The target is the delta subunit of a bacterial ATP synthase: MHTTKAARRYATALLELAKERDELEEILEDIKLVQNTLKDSKELVTFLRSPVIKFDDKAAVLEKLFFDKFQEPTRLFVKLVARKDRINLLDQITDAFIQLYKKHVGIITVDVFVAEEISDEQRQLLHQKLEDKTQKKVELNVTVDASLKGGMAVRIDDTVIDGTVKHQLAKLEESLLSTVVE

Our starting nanobody, numbered sequentially along its chain, is: QVQLQESGGGLVQPGGSLRLSCAASGRTKLGPVAGWFRQAPGKGREFVASIRWRDGSTDYTDSVKGRFTISRDNAKNTMYLQMNNLKPEDTATYYCARRRPLAEGPYPTDYEHWGQGTQVTVSS

A model of the two together, with the target as the first chain:
């Protein structure tokens, strides 16, 4: 995670506000919209990071792009960030918020690489087994990598996972390879 | 614990129509994304349609495109599935659910807070 201490402080404040308002998932949706928009527009990122553009002009653009779509707490938060001249951190704040959200609800990310595309049924079984073994909610990403020569590789989000969980995932990987015997 | 409740199922002849409803009870919310799944006997749950609460954008499985319409009513916290030109192949138990936050796929494991289901039977 490439985020500053300031970005994490703002993200923490937003997470706590979202919890107080019982709007956590709605505000997460707002933050995902910002994140995806920033990923899709390097021009917007450059604009927001410019040291010569006034915070009022940055805020006006964000208002035009997002405010009719946002929950009120998200709108107030963006105005606060702009008033503090921290809009240049917006991409980091959104990333930090999502990571704090995942920690709060107990989601881990598991990347699985397979030699050949798997069926929806195989994907569903894999997801279920991963959740059973880790006892956590799993965000499962499956990618085809033909270089694996018929094998499977599992990569776990490196947020703090104790050695017991890492060991269980290694055993799960071994079990899944033996299940694909034919 | 019942969080979402489906209604509107029934017996209908081929070519007929039904409108399913999904209502959230208590503090349960259908957003940010809600969807319909169906399960025929001996088969797993399959994705039918989804709707994003914010902007009303929709997604449909290929076999129902042009025949089914998913919609929402923000004021009633209710989601609907209008099913037209029903075929025997549409016979199934229909479930509504909310998509897990950050999930993006159409898989049953991406959804939570399932209702108990409503039966749709298309038969002459």
């Amino acid at each position: 995670m490439h985020t500053t201490k300031a970005a994490r402080r703002y993200a923490t404040a937003l997470l706590e506000l979202a919890k107080e308002r019982d709007e956590l998932e709605e505000i997460l949706e707002d933050i995902k919209l910002v994140q995806n928009t920033l990923k899709d527009s390097k021009e917007l990122v450059t604009f927001l990071r410019s040291p010569v553009i006034k915070f009022d002009d940055k805020a006006a653009v964000l208002e035009k792009l997002f405010f009719d779509k946002f929950q009120e707490p998200t709108r107030l938060f963006v105005k606060l960030v702009a008033r503090k001249d921290r809009i240049n951190l917006l991409d980091q704040i959104t990333d930090a918020f999502i990571q704090l959200y995942k920690k709060h609800v107990g989601i881990i990310t598991v990347d699985v690489f397979v030699a050949e595309e798997i069926s929806d049924e195989q994907r569903q079984l894999l997801h279920q087994k991963l959740e059973d073994k880790t006892q956590k909610k799993v965000e499962l990403n499956v990618t085809v990598d033909a270089s694996l020569k018929g094998g499977m590789a599992v990569r776990i989000d490196d947020t703090v996972i104790d050695g017991t969980v890492k060991h269980q995932l290694a055993k799960l990987e071994e079990s899944l390879l033996s299940t694909v015997v034919e | 614990q019942v969080q979402l409740q489906e209604s509107g199922g029934g017996l209908v002849q081929p070519g007929g129509s039904l409108r399913l409803s999904c209502a959230a009870s208590g503090r349960t919310k259908l957003g940010p994304v809600a969807g319909w799944f169906r399960q025929a006997p001996g088969k797993g749950r399959e994705f039918v349609a989804s709707i994003r609460w914010r902007d009303g954008s929709t997604d449909y499985t290929d076999s129902v495109k042009g025949r089914f319409t998913i919609s929402r009513d923000n004021a009633k916290n209710t989601m609907y599935l209008q099913m037209n030109n029903l075929k025997p192949e549409d016979t199934a138990t229909y479930y509504c659910a909310r998509r897990r936050p950050l999930a993006e796929g159409p898989y049953p494991t991406d959804y939570e807070h399932w209702g108990q289901g409503t039966q749709v039977t298309v038969s002459s």

The structures are computed, so every effect on binding is a prediction, not a measurement.

## Design 1

V33A/A34V/D55Y/L102M is predicted to leave binding about the same. Binder Leu102 rests against target Leu28, Lys32, Tyr101 and Lys102. Methionine, also hydrophobic, trades the two lysines for Ile98 and Ile107. The new Tyr55 only grazes the target, and binder positions 33 and 34 make no lasting contact. The starting nanobody remains our basis for comparison, the reference.

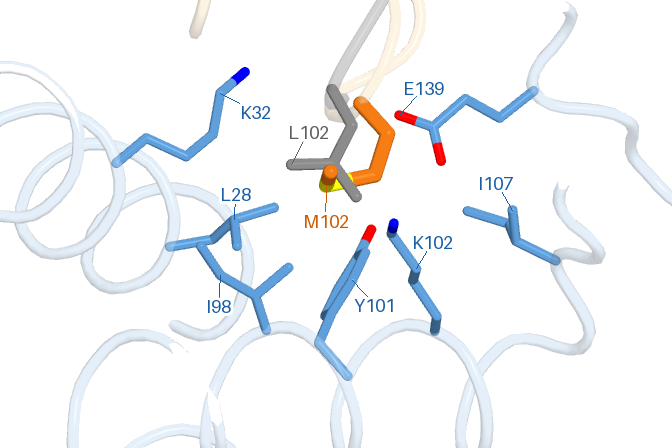
L102M, with the old side chain gray and the new one orange, beside target residues in blue, including Leu28, Ile98 and Tyr101. Each close-up shows one of several predicted models, with close polar atoms joined by dashes; a bond that most other predictions lack is treated as absent in the text.

## Design 2

D55Y/D110N is predicted to improve binding. Both new side chains touch the target only lightly, but binder Arg54 gains a salt bridge to target Glu29 and hydrogen bonds to the backbones of Glu26 and Lys69. Removing Asp55 may ease repulsion near this acidic patch. This becomes the reference.

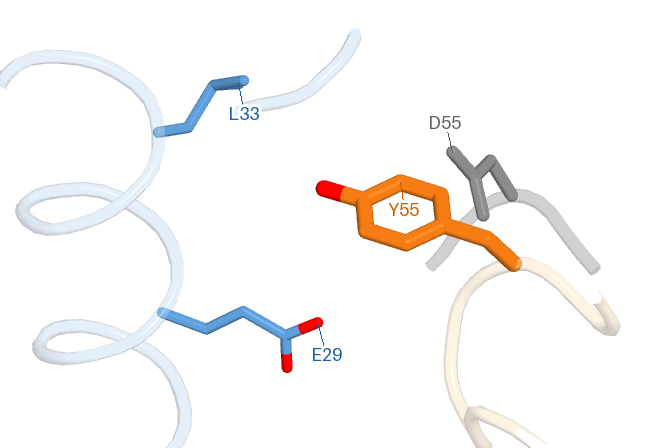
D55Y beside target Glu29 and Leu33.

## Design 3

With G31V/P108A/T109S/N110D, binding is predicted to improve. Val31 lies against target Glu25 and Glu26, adding surface that glycine lacks. Ser109 shifts its position's hydrogen bond from target His127 to Arg123, which also pairs with the restored Asp110. These gains may outweigh two lost salt bridges and Ala108's lighter touch on target Gln124. We carry all four mutations forward.

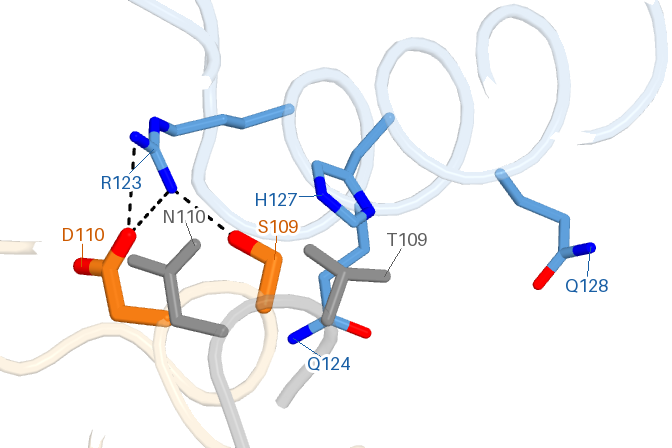
T109S/N110D near target Arg123, Gln124 and His127.

## Design 4

R27H/R100T/L102M/Y107L is predicted to impair binding. Unlike the tyrosine, Leu107 fails to reach target Arg123, and binder Ser109 and Asp110 lose their bonds to that arginine too. Since methionine at 102 was tolerated earlier, the loosening around Arg123 is a likelier cause. We keep the reference.

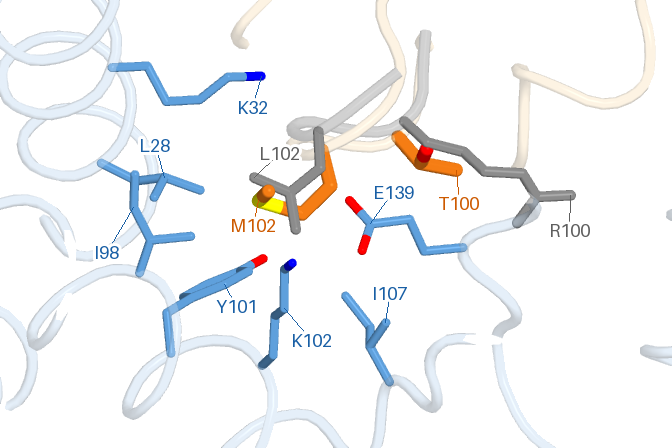
L102M/R100T with target Leu28, Tyr101 and Lys102.

## Design 5

L102R/D110Q is predicted to impair binding severely. The model cannot place this binder reliably, so we can only reason from the old contacts: arginine brings charge to leucine's largely hydrophobic site, and glutamine removes the charge that paired with target Arg123.

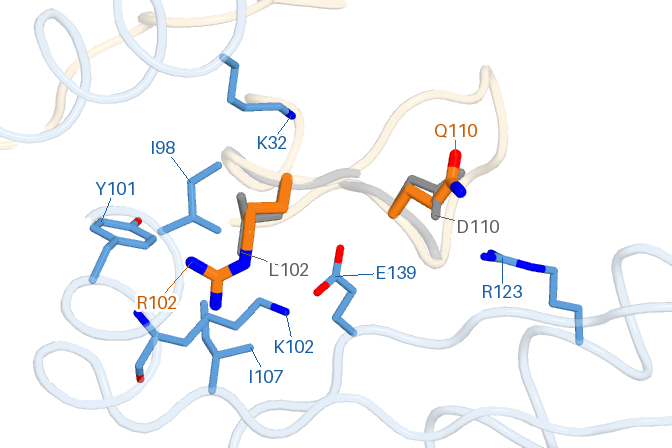
L102R/D110Q laid onto the reference pose, near target Tyr101, Lys102 and Arg123.

## Design 6

For P32H/R54H/S109N/E112Y, the prediction is greatly impaired binding. No dependable pose emerges. In the reference, binder Arg54 bridges to target Glu29 and Asp30, a job that the shorter, mostly neutral histidine probably cannot do, although the other mutations may contribute.

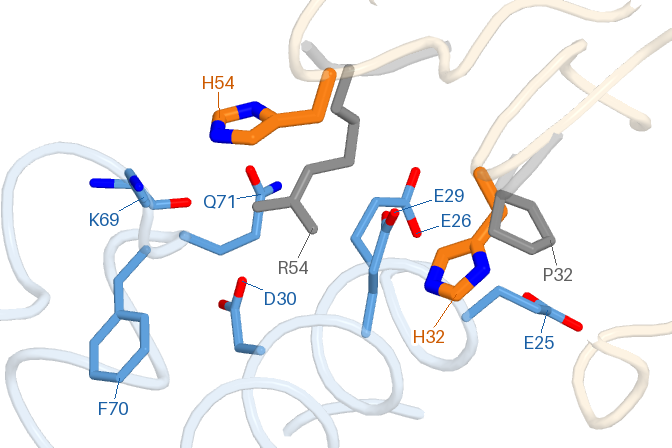
R54H/P32H superimposed on the reference pose, beside target Glu26, Glu29 and Asp30.

## Design 7

V33A/P106N is predicted to improve binding. Neither position holds a steady target contact, before or after. Elsewhere, binder Arg100 regains a salt bridge to target Glu131, Tyr55 settles against target Glu29, and the Leu102 backbone hydrogen-bonds to target Lys32. The effect may be indirect, through loop shape. This is our new reference.

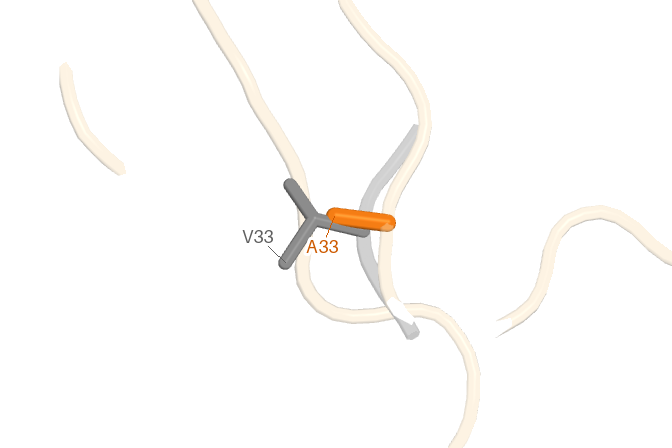
V33A, with no target residue close enough to draw.

## Design 8

R54S/L102W is predicted to impair binding. Serine gives up arginine's salt bridges and hydrogen bonds at the acidic patch. Tryptophan reaches target Lys137 and Val138 but leaves Leu28 and Tyr101, perhaps because it is too bulky for leucine's seat.

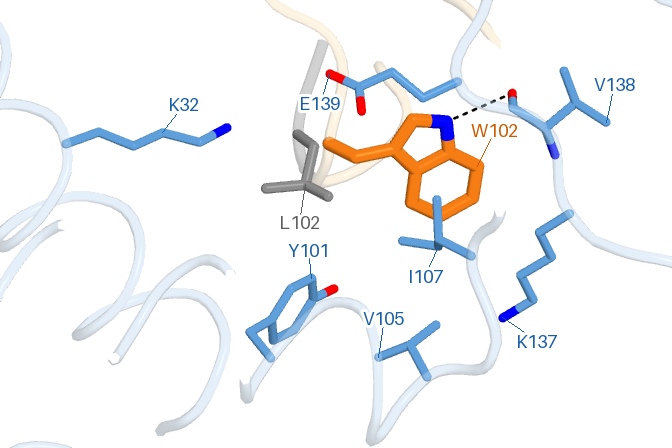
L102W with target Ile107, Lys137, Val138 and Glu139.

## Design 9

Together, R52L/L102A are predicted to impair binding sharply. Leu52 loses the salt bridge to target Glu29. Ala102 keeps the backbone hydrogen bond to target Lys32 but none of leucine's packing, so a charge pair and a hydrophobic anchor disappear at once.

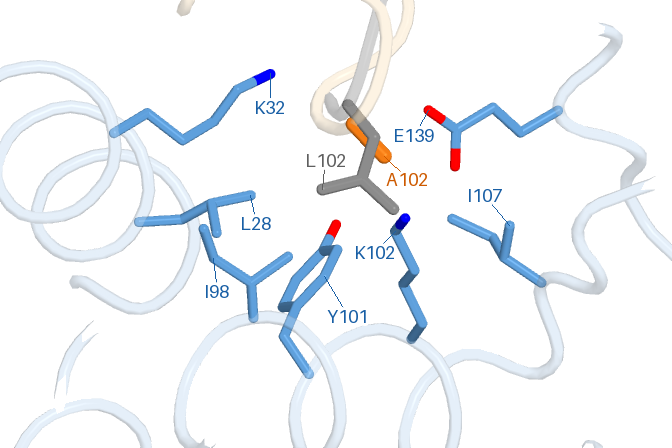
L102A beside target Leu28, Lys32 and Tyr101.

## Design 10

R52Y/D110E is predicted to impair binding. Tyrosine offers target Glu29 a hydrogen bond in place of a salt bridge, and binder Arg54 also loses its bridge there. Glu110 only brushes target Arg123: keeping a charge does not guarantee keeping its partner when the side chain grows longer.

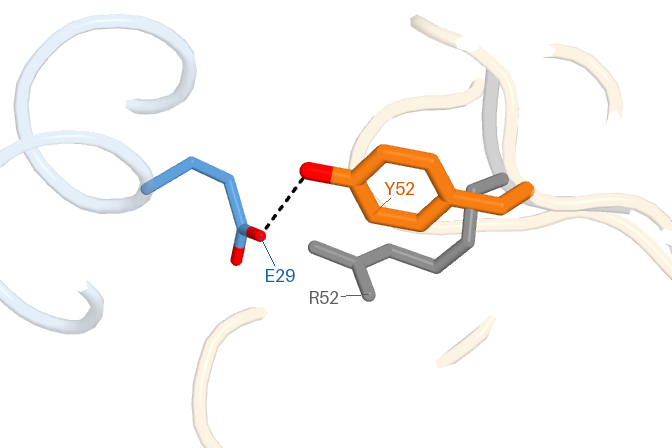
R52Y beside target Glu29.

## Design 11

With R100Y/L102F, predicted binding is heavily impaired. Tyr100 exchanges the salt bridge to target Glu131 for contact with Lys137. Phe102, though hydrophobic, loses target Leu28, Tyr101 and Lys102. Binder Glu104 and Asp110 also lose bonds, suggesting a wider disturbance of their loop, CDR3.

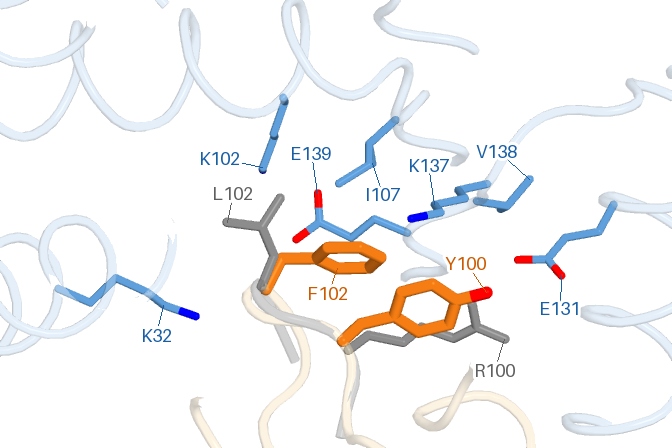
L102F/R100Y among target Ile107, Glu131, Lys137 and Glu139.

## Design 12

Y55V/R100K/L102A/Y107P is predicted to impair binding greatly. The pose is too uncertain to read new contacts. Three side chains that lay against the target become smaller, so lost packing is plausible, and proline may also distort CDR3.

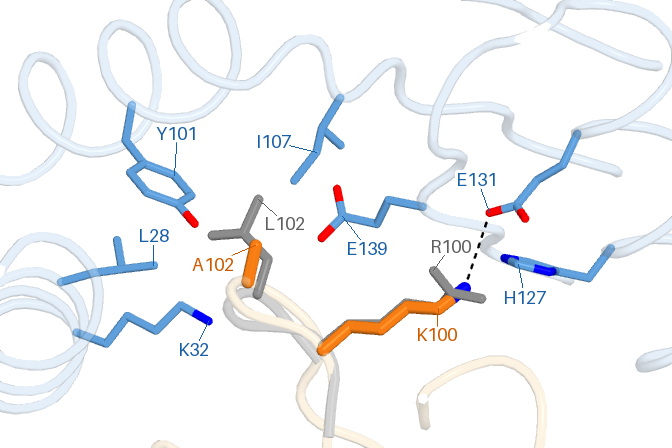
L102A/R100K placed on the reference pose, with target Leu28, Tyr101 and Glu131.

## Design 13

The pair L102P/S109G is predicted to impair binding. Proline touches target Lys32 and Lys102 but gives up the hydrophobic Leu28, Tyr101 and Ile107. Gly109 bonds through its backbone to target His127, while binder positions 109 and 110 both lose their bonds to target Arg123.

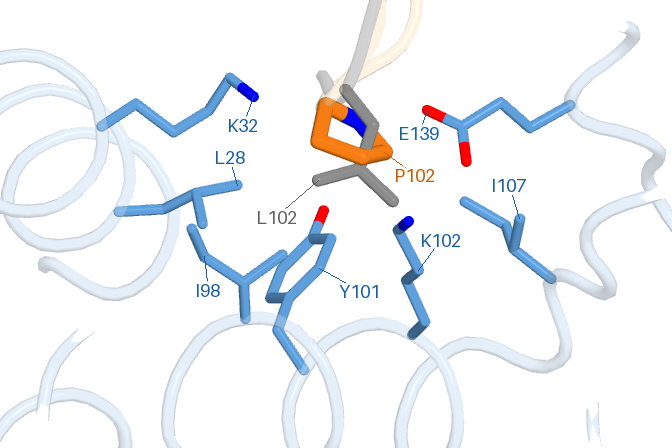
L102P near target Leu28, Lys32 and Lys102.

## Design 14

L102D/E104V/A108E/S109V is predicted to impair binding severely. Asp102 retains only target Ile107, as we might expect of a short, charged group at a hydrophobic site. The valine side chains cannot form polar bonds: Val104 loses target Lys32 and Asn36, and Val109 loses target Arg123.

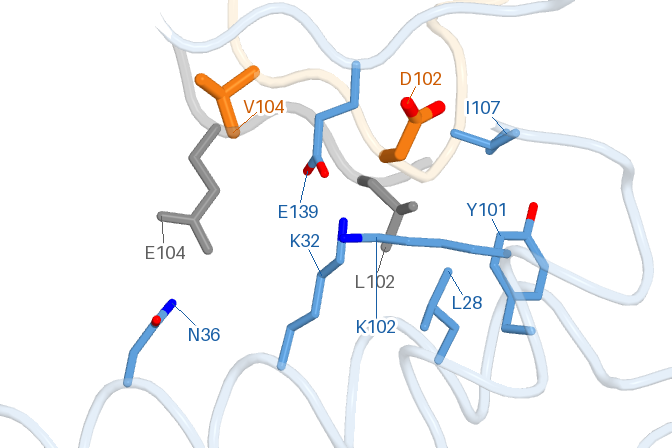
L102D/E104V with target Lys32, Asn36 and Ile107.

## Design 15

For P32S/P101I/L102S/S109R, we get a large predicted impairment of binding. No trustworthy pose is found. Ser102 probably cannot replace leucine's packing, and Arg109 would put positive charge near target Arg123, but both explanations are conjecture.

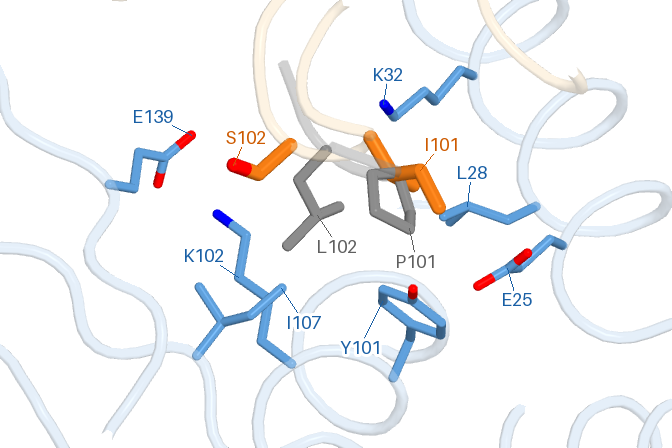
L102S/P101I overlaid on the reference pose, near target Glu25, Leu28 and Tyr101.

## Design 16

R52L/S109D is predicted to impair binding. Asp109 forms a salt bridge with target Arg123, a sensible charge match. However, Leu52 loses the bridge to target Glu29, and binder Lys29 loses its bridge to target Asp22. The gain apparently does not cover the losses.

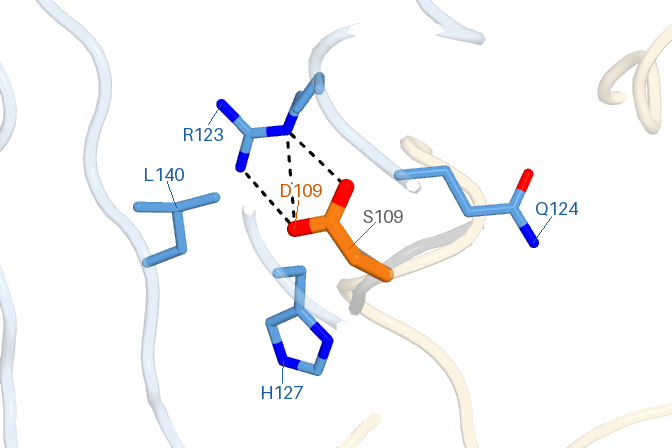
S109D beside target Arg123 and His127.

## Design 17

With A34V/L102F/A108P/S109T, binding is predicted to be strongly impaired. Here phenylalanine makes broad contact, including target Leu28, Ile98 and Tyr101. Yet the hydrogen bonds from binder 102 to target Lys32 and from 109 to target Arg123 vanish, and binder Val31, Pro32 and Arg54 each lose a contact at the acidic patch.

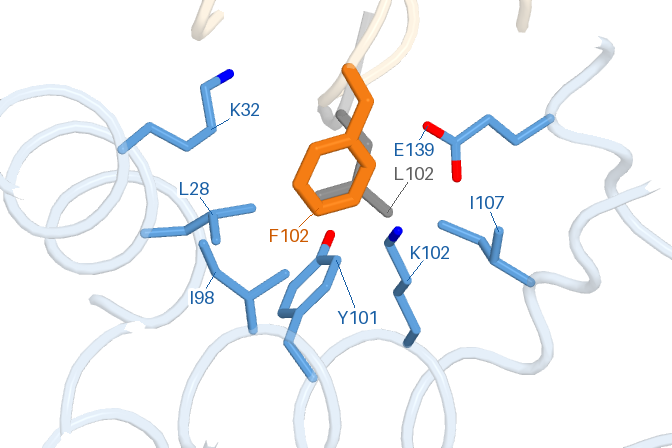
L102F among target Leu28, Ile98 and Tyr101.

## Design 18

W53R/L102F/A108P/D110N is predicted to impair binding. Phe102 again packs extensively, and Arg53 reaches target Glu26. But binder Arg54 lets go of that glutamate, Arg52 loses its bridge to target Glu29, and Asn110 holds target Arg123 by only a hydrogen bond. Extra packing seems a poor trade for these charge pairs.

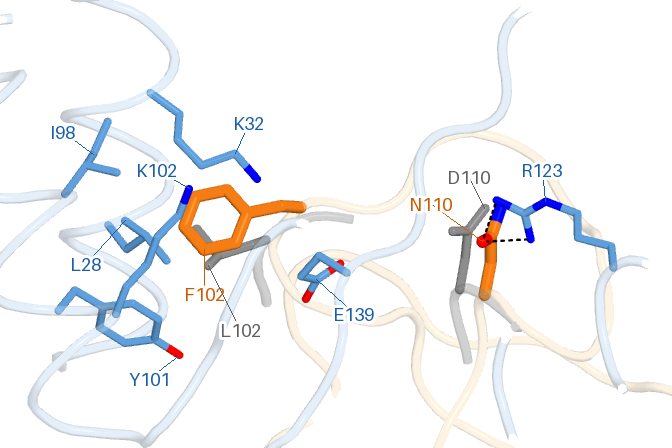
L102F/D110N with target Tyr101, Arg123 and Glu139.

## What the predictions favor

The best overall is design 7, which differs from the start by G31V/V33A/D55Y/P106N/P108A/T109S. It is predicted to bind far better, with a confidently modelled interface: QVQLQESGGGLVQPGGSLRLSCAASGRTKLVPAAGWFRQAPGKGREFVASIRWRYGSTDYTDSVKGRFTISRDNAKNTMYLQMNNLKPEDTATYYCARRRPLAEGNYASDYEHWGQGTQVTVSS

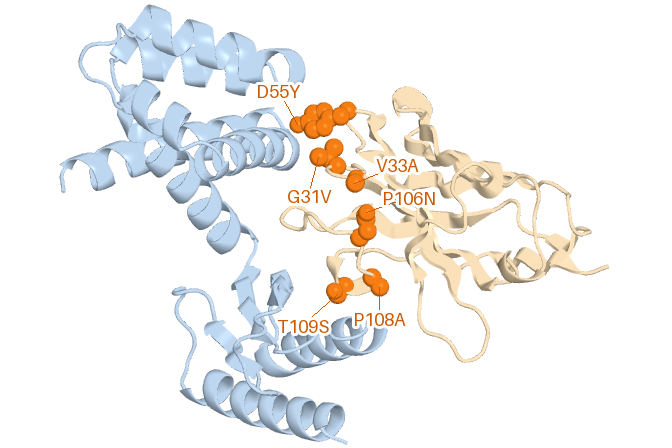
The final complex, with the target pale blue, the binder pale orange and side chains changed from the start as orange spheres.

The predictions favor a binder that holds three regions at once, though mutations always came in groups, so individual roles are inferred. First, the target's acidic patch, from Asp22 to Asp30, suits long, positive side chains at binder Lys29, Arg52 and Arg54, with uncharged packing from Val31, Pro32 and Tyr55.

Second, the hydrophobic site around target Leu28, Tyr101 and Ile107 suits a medium-sized aliphatic residue at binder 102: leucine, or possibly methionine. On either side, binder Pro101 and Glu104 hold target Lys32.

Third, the target helix carrying Arg123 and Glu131 suits the binder's aromatic Tyr107, small hydrogen-bonding Ser109, and complementary charges at Asp110 and Arg100.

The predictions argue against replacing the binder's interface arginines, against small, charged or aromatic residues at 102, and against adding contacts in one region at the cost of salt bridges in another.